# Designing a minibinder against an anticodon-binding domain

The target is the aminoacyl-tRNA synthetase class I anticodon-binding domain-containing protein from Candidatus Roizmanbacteria.

Target sequence: MCEFFFNQPHSTEAVDLLSDKKELLGNIYKKLEGIKEWKANIIGEEMMELVKEKKMKTGEFFMILRIIITGRKISPPLNESMEILGKEECLKRLTKG

Starting binder: NNSSSKKDKLFEEGRKEARDAYDKLEKVVDLGDDGMDEDEIIENIDVLDMFLNSFGHRMSKKERKKVKKLYDKAVAKLEQ

Backbone model:
């Protein structure tokens, strides 16, 4: 369940998304990089702003982000998981490595 | 102020999306509707998760409990 807290996931879905969604993940990277207070609610608010800017479906957006961060479609609450992982680790996972 | 108004707009829009996701999941979980595939169920679960974790502090205890209860049932449905 929580292996993703220690290692970047390499699931087939995560690997595919890193290639297929480079522009989206780059936009997420920039938004997260600019966050001063790394807190779950602020992470969520910034991601909702990006969802609206890109006119994406909220559920689709967060499912993609969850797969990239955790390697799974079902996992512990995403915002809290990202807070625990820390900004540097989340940014690393938005790239191949 | 503009910053407070922007956050209020995000909350209100998130609440509307969460209500829509809640109603859809309730049909699947409590009413046996087979109209949504697994990815659609997951997408709606993620809307509830985002709302609870981004704006839970703005929700009443009653609303949080109600949304959390359905969220847990929907997750359990996917995990068998």
């Amino acid at each position: 369940m929580c292996e993703f807290f220690f290692n970047q996931p390499h699931s087939t879905e995560a690997v595919d998304l890193l290639s297929d969604k480079k522009e989206l993940l780059g936009n997420i990277y920039k938004k997260l990089e600019g966050i001063k207070e790394w807190k779950a609610n602020i992470i969520g608010e910034e991601m909702m702003e990006l969802v609206k800017e890109k006119k994406m479906k909220t559920g689709e957006f967060f499912m993609i982000l969850r797969i990239i961060i955790t390697g799974r479609k079902i996992s512990p609450p995403l915002n809290e998981s990202m807070e625990i992982l820390g900004k540097e680790e989340c940014l690393k996972r938005l790239t191949k490595g | 102020n503009n910053s407070s108004s922007k956050k209020d707009k995000l909350f209100e829009e998130g609440r509307k999306e969460a209500r829509d996701a809640y109603d859809k999941l309730e049909k699947v979980v409590d009413l046996g509707d087979d109209g949504m595939d697994e990815d659609e169920i997951i997408e709606n679960i993620d809307v509830l998760d985002m709302f609870l974790n981004s704006f839970g502090h703005r929700m009443s205890k009653k609303e949080r409990k109600k949304v959390k209860k359905l969220y847990d049932k929907a997750v359990a449905k996917l995990e068998q």

All structures and changes in binding described here are computed, not measured in a laboratory.

## Helix 2 and its neighbors

Binder E17, in helix 1, hydrogen-bonds to target T58, while M50, in helix 2, rests against target M48 and F62. What happens with E17K and M50Q?

Prediction: Computed binding drops sharply, and the starting design remains the parent. The variant cannot be placed reliably on the target. Polar glutamine may suit the hydrophobic patch poorly, but the charge reversal could also be responsible.

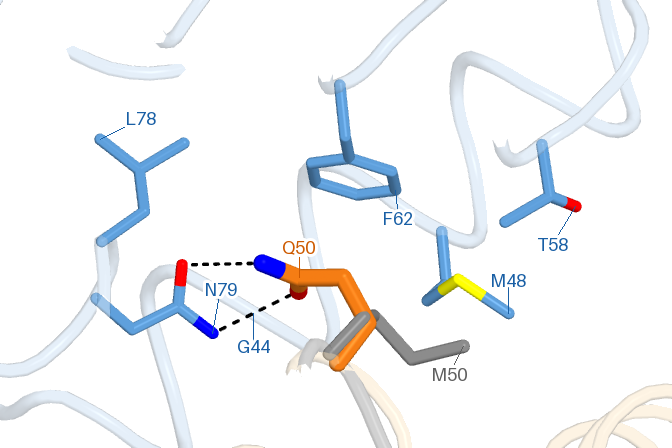
M50Q near target M48 and F62, with the old side chain gray, the new one orange and target residues blue. Each close-up shows one of several predicted models, with close polar atoms joined by dashes; the text goes by what most predictions agree on, which may be fewer bonds.

In binder helix 2, S54 lies against target G44 and hydrogen-bonds to target N79. What does S54T do?

Prediction: Predicted binding is much stronger, and this variant becomes the parent. Threonine keeps both contacts and also reaches target E45. Its extra methyl group probably fills space beside the glycine while the hydroxyl preserves the hydrogen bond.

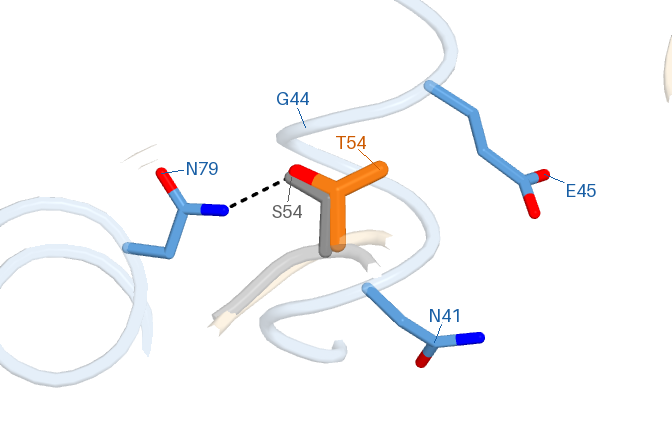
S54T beside target G44, E45 and N79.

Binder I42, in helix 2, touches target M63 and K73, and binder L78, in helix 3, touches target I74. How do I42E and L78V fare?

Prediction: The pair is predicted to be damaging and is dropped. E42 meets target K73 and I74 but leaves M63, while V78 still touches I74. Losing hydrophobic cover on the methionine may matter, though the shorter valine could contribute.

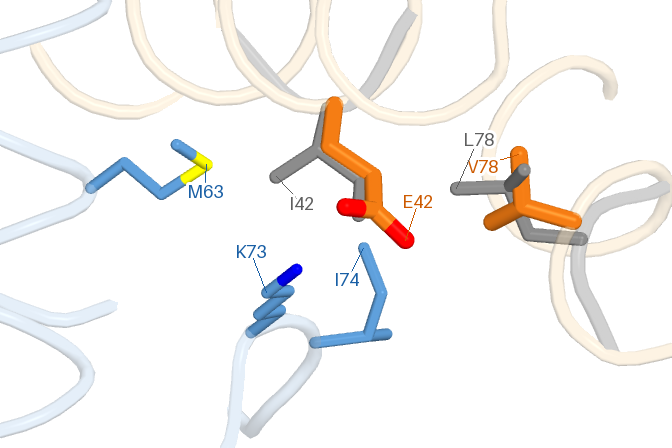
I42E and L78V with target M63, K73 and I74.

Take the same I42, along with N53, which sits farther along helix 2 against target N79 and E80. What follows from I42L and N53G?

Prediction: Computed binding goes up, and both replacements enter the parent. L42 keeps target M63 and K73 and adds I74, whereas G53 only grazes the target. Leucine may fit this nonpolar surface better, or removing asparagine may ease crowding.

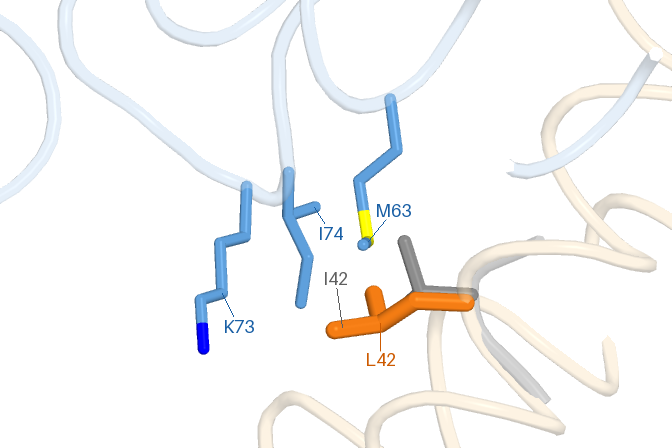
I42L beside target M63, K73 and I74.

## Helix 1 and the surface around target T58

In this parent, binder E17 has a salt bridge to target K52 as well as its hydrogen bond to target T58. What about E17T alone?

Prediction: Predicted binding is weaker, so E17 stays. Threonine makes neither bond and merely brushes target T58, presumably lacking both the reach and the charge.

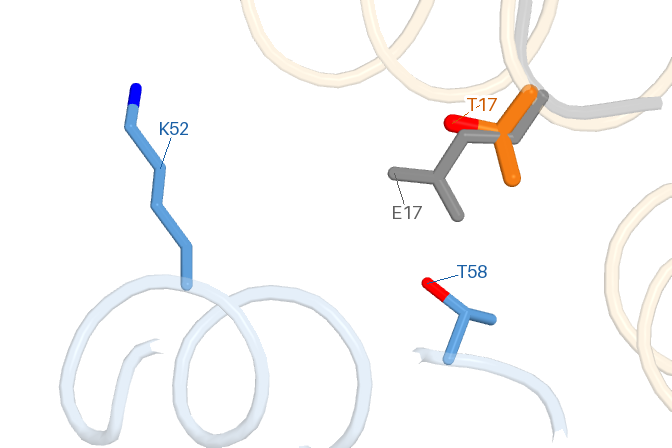
E17T with target K52 and T58.

In helix 1, binder L10 contacts target M48 and E13 contacts target K52. In helix 2, E43 lies across target G59, E60 and M63. What comes of L10P, E13W and E43D?

Prediction: The set is predicted to be highly deleterious and is discarded. P10 has no stable contact, W13 settles on target M48 and V51, and D43 retains only target G59. Proline may distort helix 1, although its share cannot be separated.

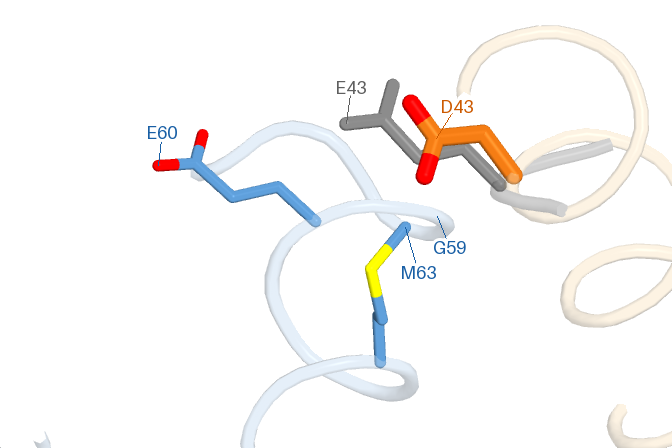
E43D beside target G59, E60 and M63.

## Helix 2 opposite target R66 and N79

Binder D46 sits against target F62 and M63 and forms a salt bridge with target R66. How does D46T compare?

Prediction: Computed binding goes down, and the parent stands. T46 keeps the packing and hydrogen-bonds to target R66, but binder M50 shifts off target M48. A side chain branched close to the backbone may sit awkwardly here.

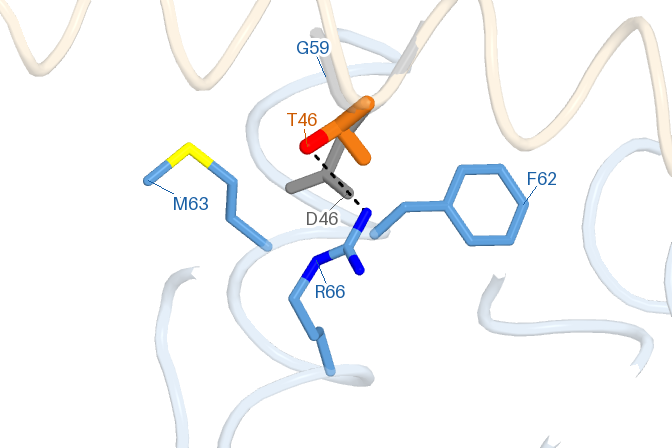
D46T among target F62, M63 and R66.

Binder D49 pairs with target R66, touches target P77 and hydrogen-bonds to the backbone of target L78. Y71, in helix 3, skims target S75. What do D49Y and Y71Q bring?

Prediction: Together they are predicted to be harmful, and neither is kept. Y49 holds only target P77, and Q71 has no lasting contact. Losing the carboxylate's salt bridge and hydrogen bond is the likelier cause, since Y71 was peripheral.

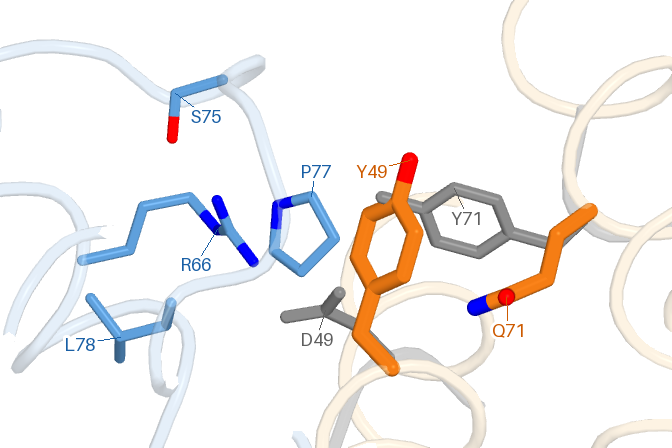
D49Y and Y71Q with target R66, S75, P77 and L78.

Binder T54 lies on target G44 and E45 and bonds to target N79. What is the effect of T54Q?

Prediction: Predicted binding is far weaker, so threonine remains. No dependable bound arrangement emerges. Glutamine can also form hydrogen bonds, but is probably too long for such a close approach to the target's backbone.

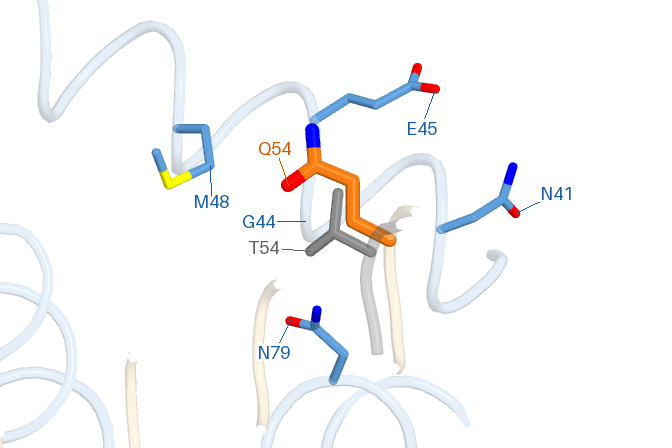
T54Q near target G44, E45 and N79.

## The patches around target K73, M63 and K52

Binder E17 bonds to target K52 and T58, L42 covers target M63, K73 and I74, and Y71 grazes target S75. Where do E17M, L42F and Y71L lead?

Prediction: Computed binding falls, and the variant is set aside. M17 touches target T58 without either bond, F42 loses target M63, and L71 makes no persistent contact. The missing acid at 17 is a plausible contributor, given E17T.

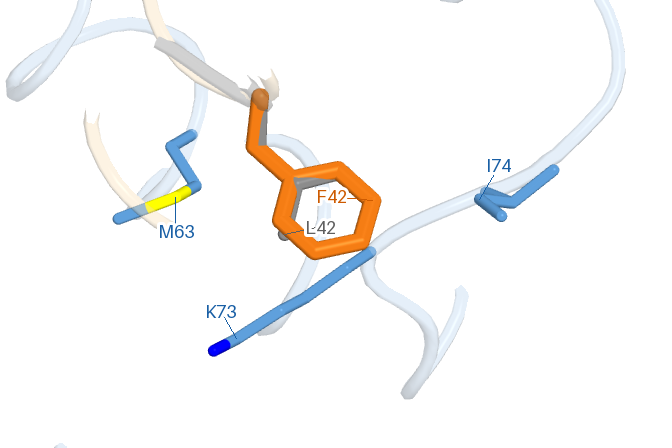
L42F with target M63, K73 and I74.

In binder helix 2, D39 forms a salt bridge with target K73 and V47 rests on target T58. In helix 3, V75 just reaches target I74. What about D39W, V47S and V75F?

Prediction: The combination is predicted to be severely damaging and is not kept. W39 meets target M63, S47 bonds to the backbone of target G59, and F75 leans on target I74. These contacts may reflect a shifted fit that fails to repay the original salt bridge and valine packing.

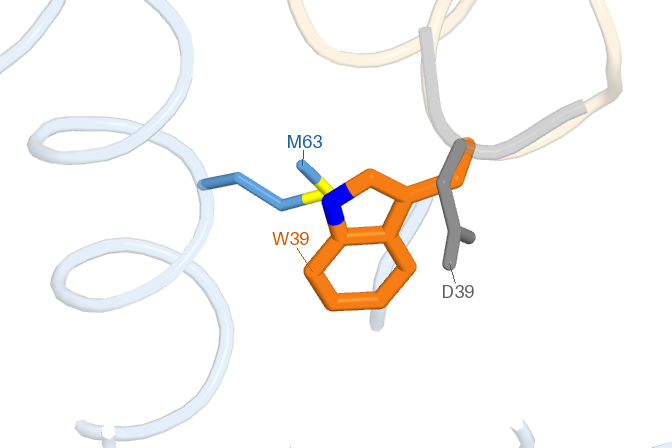
D39W near target M63, with the old binder overlaid on the new pose.

Return to binder D46, against target F62, M63 and R66. What does D46F do?

Prediction: Predicted binding weakens, leaving the parent unchanged. The ring touches all three and target K73, but the salt bridge disappears, and binder L42 and E43 lose contacts. Its bulk seems to push neighbors off the target.

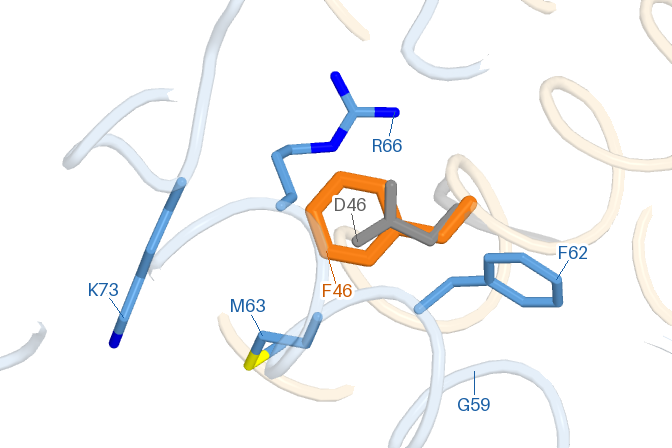
D46F among target F62, M63, R66 and K73.

Binder K6, in helix 1, brushes target E49, L10 touches target M48, and D39 pairs with target K73. How do K6D, L10E and D39N fare?

Prediction: Computed binding goes down steeply, and all three are dropped. D6 makes no stable contact, E10 trades hydrophobic packing for a salt bridge to target K52, and N39 loses its ion pair. The new acids may also be repelled by target E45 and E49.

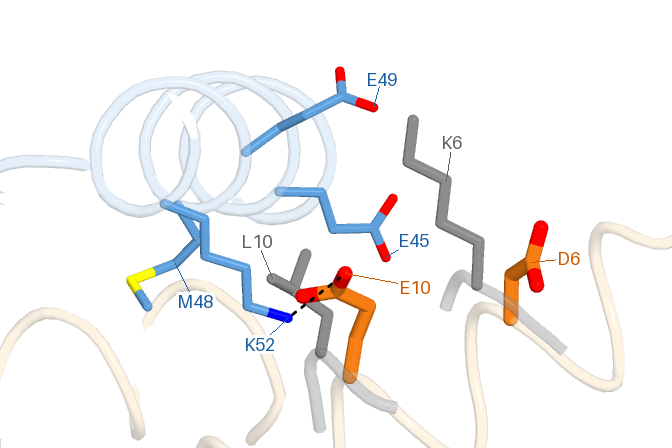
L10E and K6D with target E45, M48, E49 and K52.

Binder D46 packs on target F62 and M63 and pairs with R66, while binder E79, in helix 3, touches target I74. What happens with D46G and E79Q?

Prediction: The pair is predicted to be neutral, and the parent is retained. Q79 still touches target I74, while G46 hardly reaches target R66. Unless Q79 offsets a loss, this salt bridge is dispensable, suggesting that threonine and phenylalanine suffer mainly from their shape.

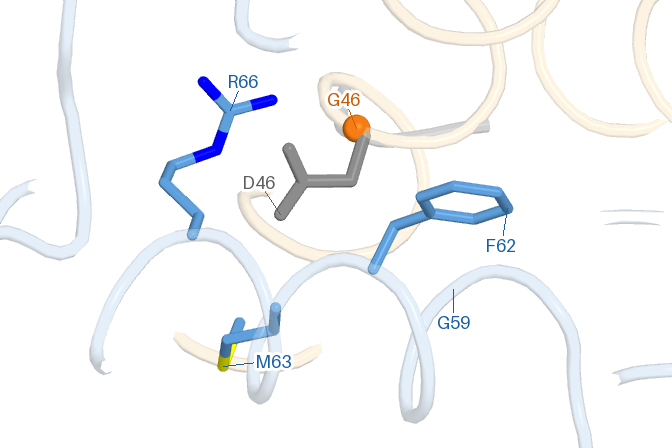
D46G beside target F62, M63 and R66.

Binder E17 bonds to target K52 and T58, E43 lies on target G59, E60 and M63, and E79 touches target I74. What results from E17D, E43K and E79Q?

Prediction: The set is predicted to be beneficial, and this variant becomes the parent. All three positions keep their contacts, and K43 adds a salt bridge to target E60, although binder L42 leaves target M63. Turning repulsion into attraction is the likely reason, but no variant isolates E43K.

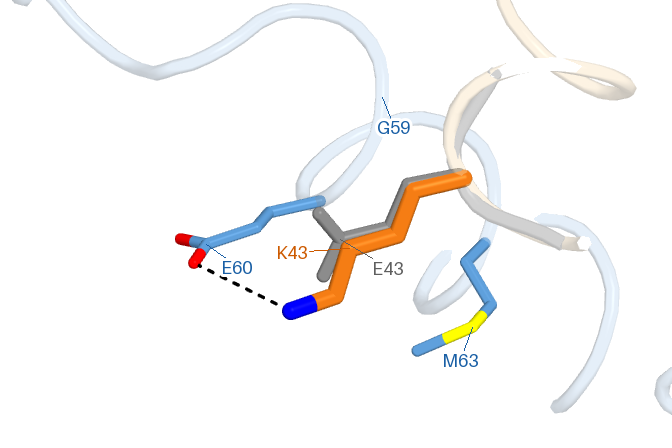
E43K with target G59, E60 and M63.

## Binder surfaces in and around helices 1 and 2

Binder R19 in helix 1, D34 in a loop and L70 in helix 3 have no consistent target contact. What do R19K, D34K and L70M change?

Prediction: Computed binding is about the same, and they are not carried forward. The new side chains also stay clear of the target, which probably explains why even a charge reversal is tolerated.

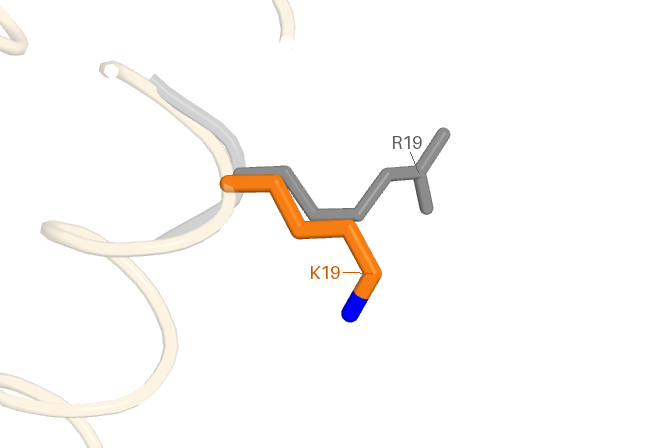
R19K, with no target residue near enough to draw.

Binder D17 bonds to target K52 and T58, L42 touches target K73 and I74, and K43 pairs with target E60 while lying on G59 and M63. What about D17E, L42T and K43H?

Prediction: Predicted binding is much weaker, and the parent stays. E17 keeps only its bond to target T58, T42 scarcely reaches target K73, and H43 retains only target G59. Since earlier parents carry E17, the other two replacements are the stronger suspects.

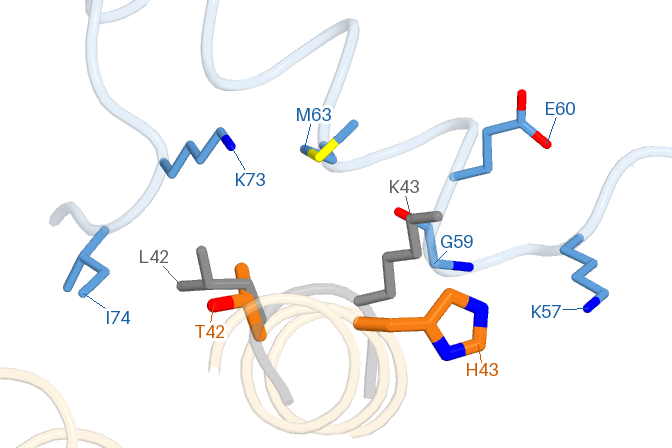
K43H and L42T with target G59, E60, M63, K73 and I74.

Binder K16, in helix 1, has no regular partner on the target. How does K16A compare?

Prediction: It is predicted to be harmless, with essentially no change, and is not adopted. Alanine finds no partner either, so this position probably contributes little.

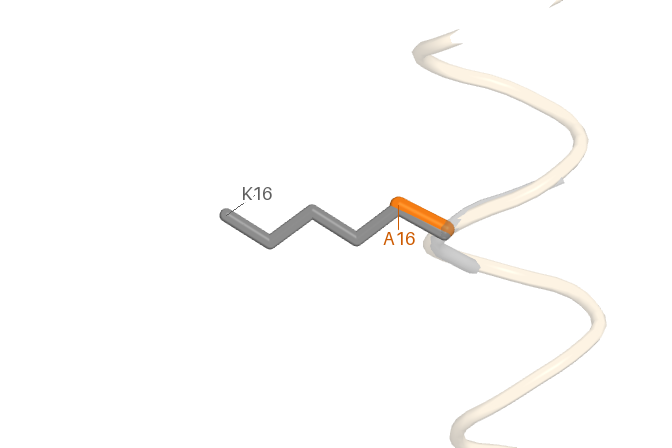
K16A, with no target residue within drawing distance.

Binder L10 rests on target M48, and L42 on target K73 and I74. What follows from L10M and L42S?

Prediction: Computed binding goes down, and neither is kept. M10 spreads over target E45, M48 and E49, S42 bonds to the backbone of target K73, and binder D17 loses its salt bridge. Lost leucine packing at 42 may outweigh the new contacts, though L10M is not tested alone.

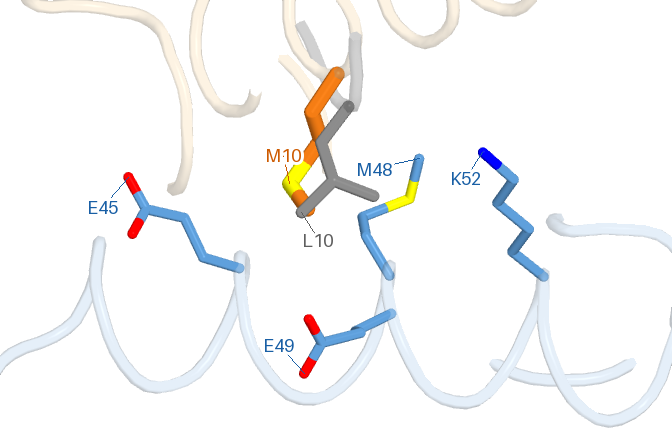
L10M beside target E45, M48, E49 and K52.

## The whole interface

The best design overall carries E17D, I42L, E43K, N53G, S54T and E79Q, and its predicted binding is far stronger than the starting binder's, with a confidently modelled interface.

Final binder: NNSSSKKDKLFEEGRKDARDAYDKLEKVVDLGDDGMDEDEILKNIDVLDMFLGTFGHRMSKKERKKVKKLYDKAVAKLQQ

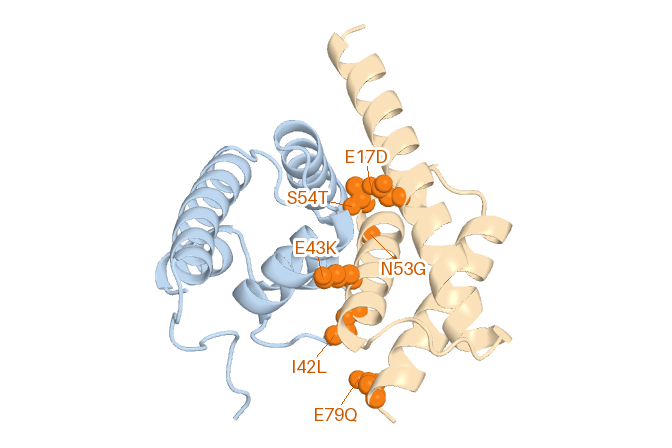
The final complex, with the target pale blue, the binder pale orange and side chains that differ from the start as orange spheres.

The predictions favor an interface carried by binder helix 2. The clearest preference is threonine at 54, compact enough to lie on target G44 and E45 while bonding to N79. Combined replacements suggest leucine at 42 against target K73 and I74, lysine at 43 opposite target E60, and aspartates at 39 and 49 for target K73 and R66. They also support nonpolar V47 and M50 over target T58, M48 and F62, and they allow glycine at 53.

On the flanks, the predictions favor binder L10 against target M48 and an acid at 17 that reaches target K52 and T58. Binder L78 and Q79 rest on target I74, though their importance is less certain.

They disfavor glutamine at binder position 54, threonine at 17, and branched or bulky residues at 46, where glycine appears tolerated. With less certainty, they argue against polar or aromatic residues at 42 and proline or an acid at 10.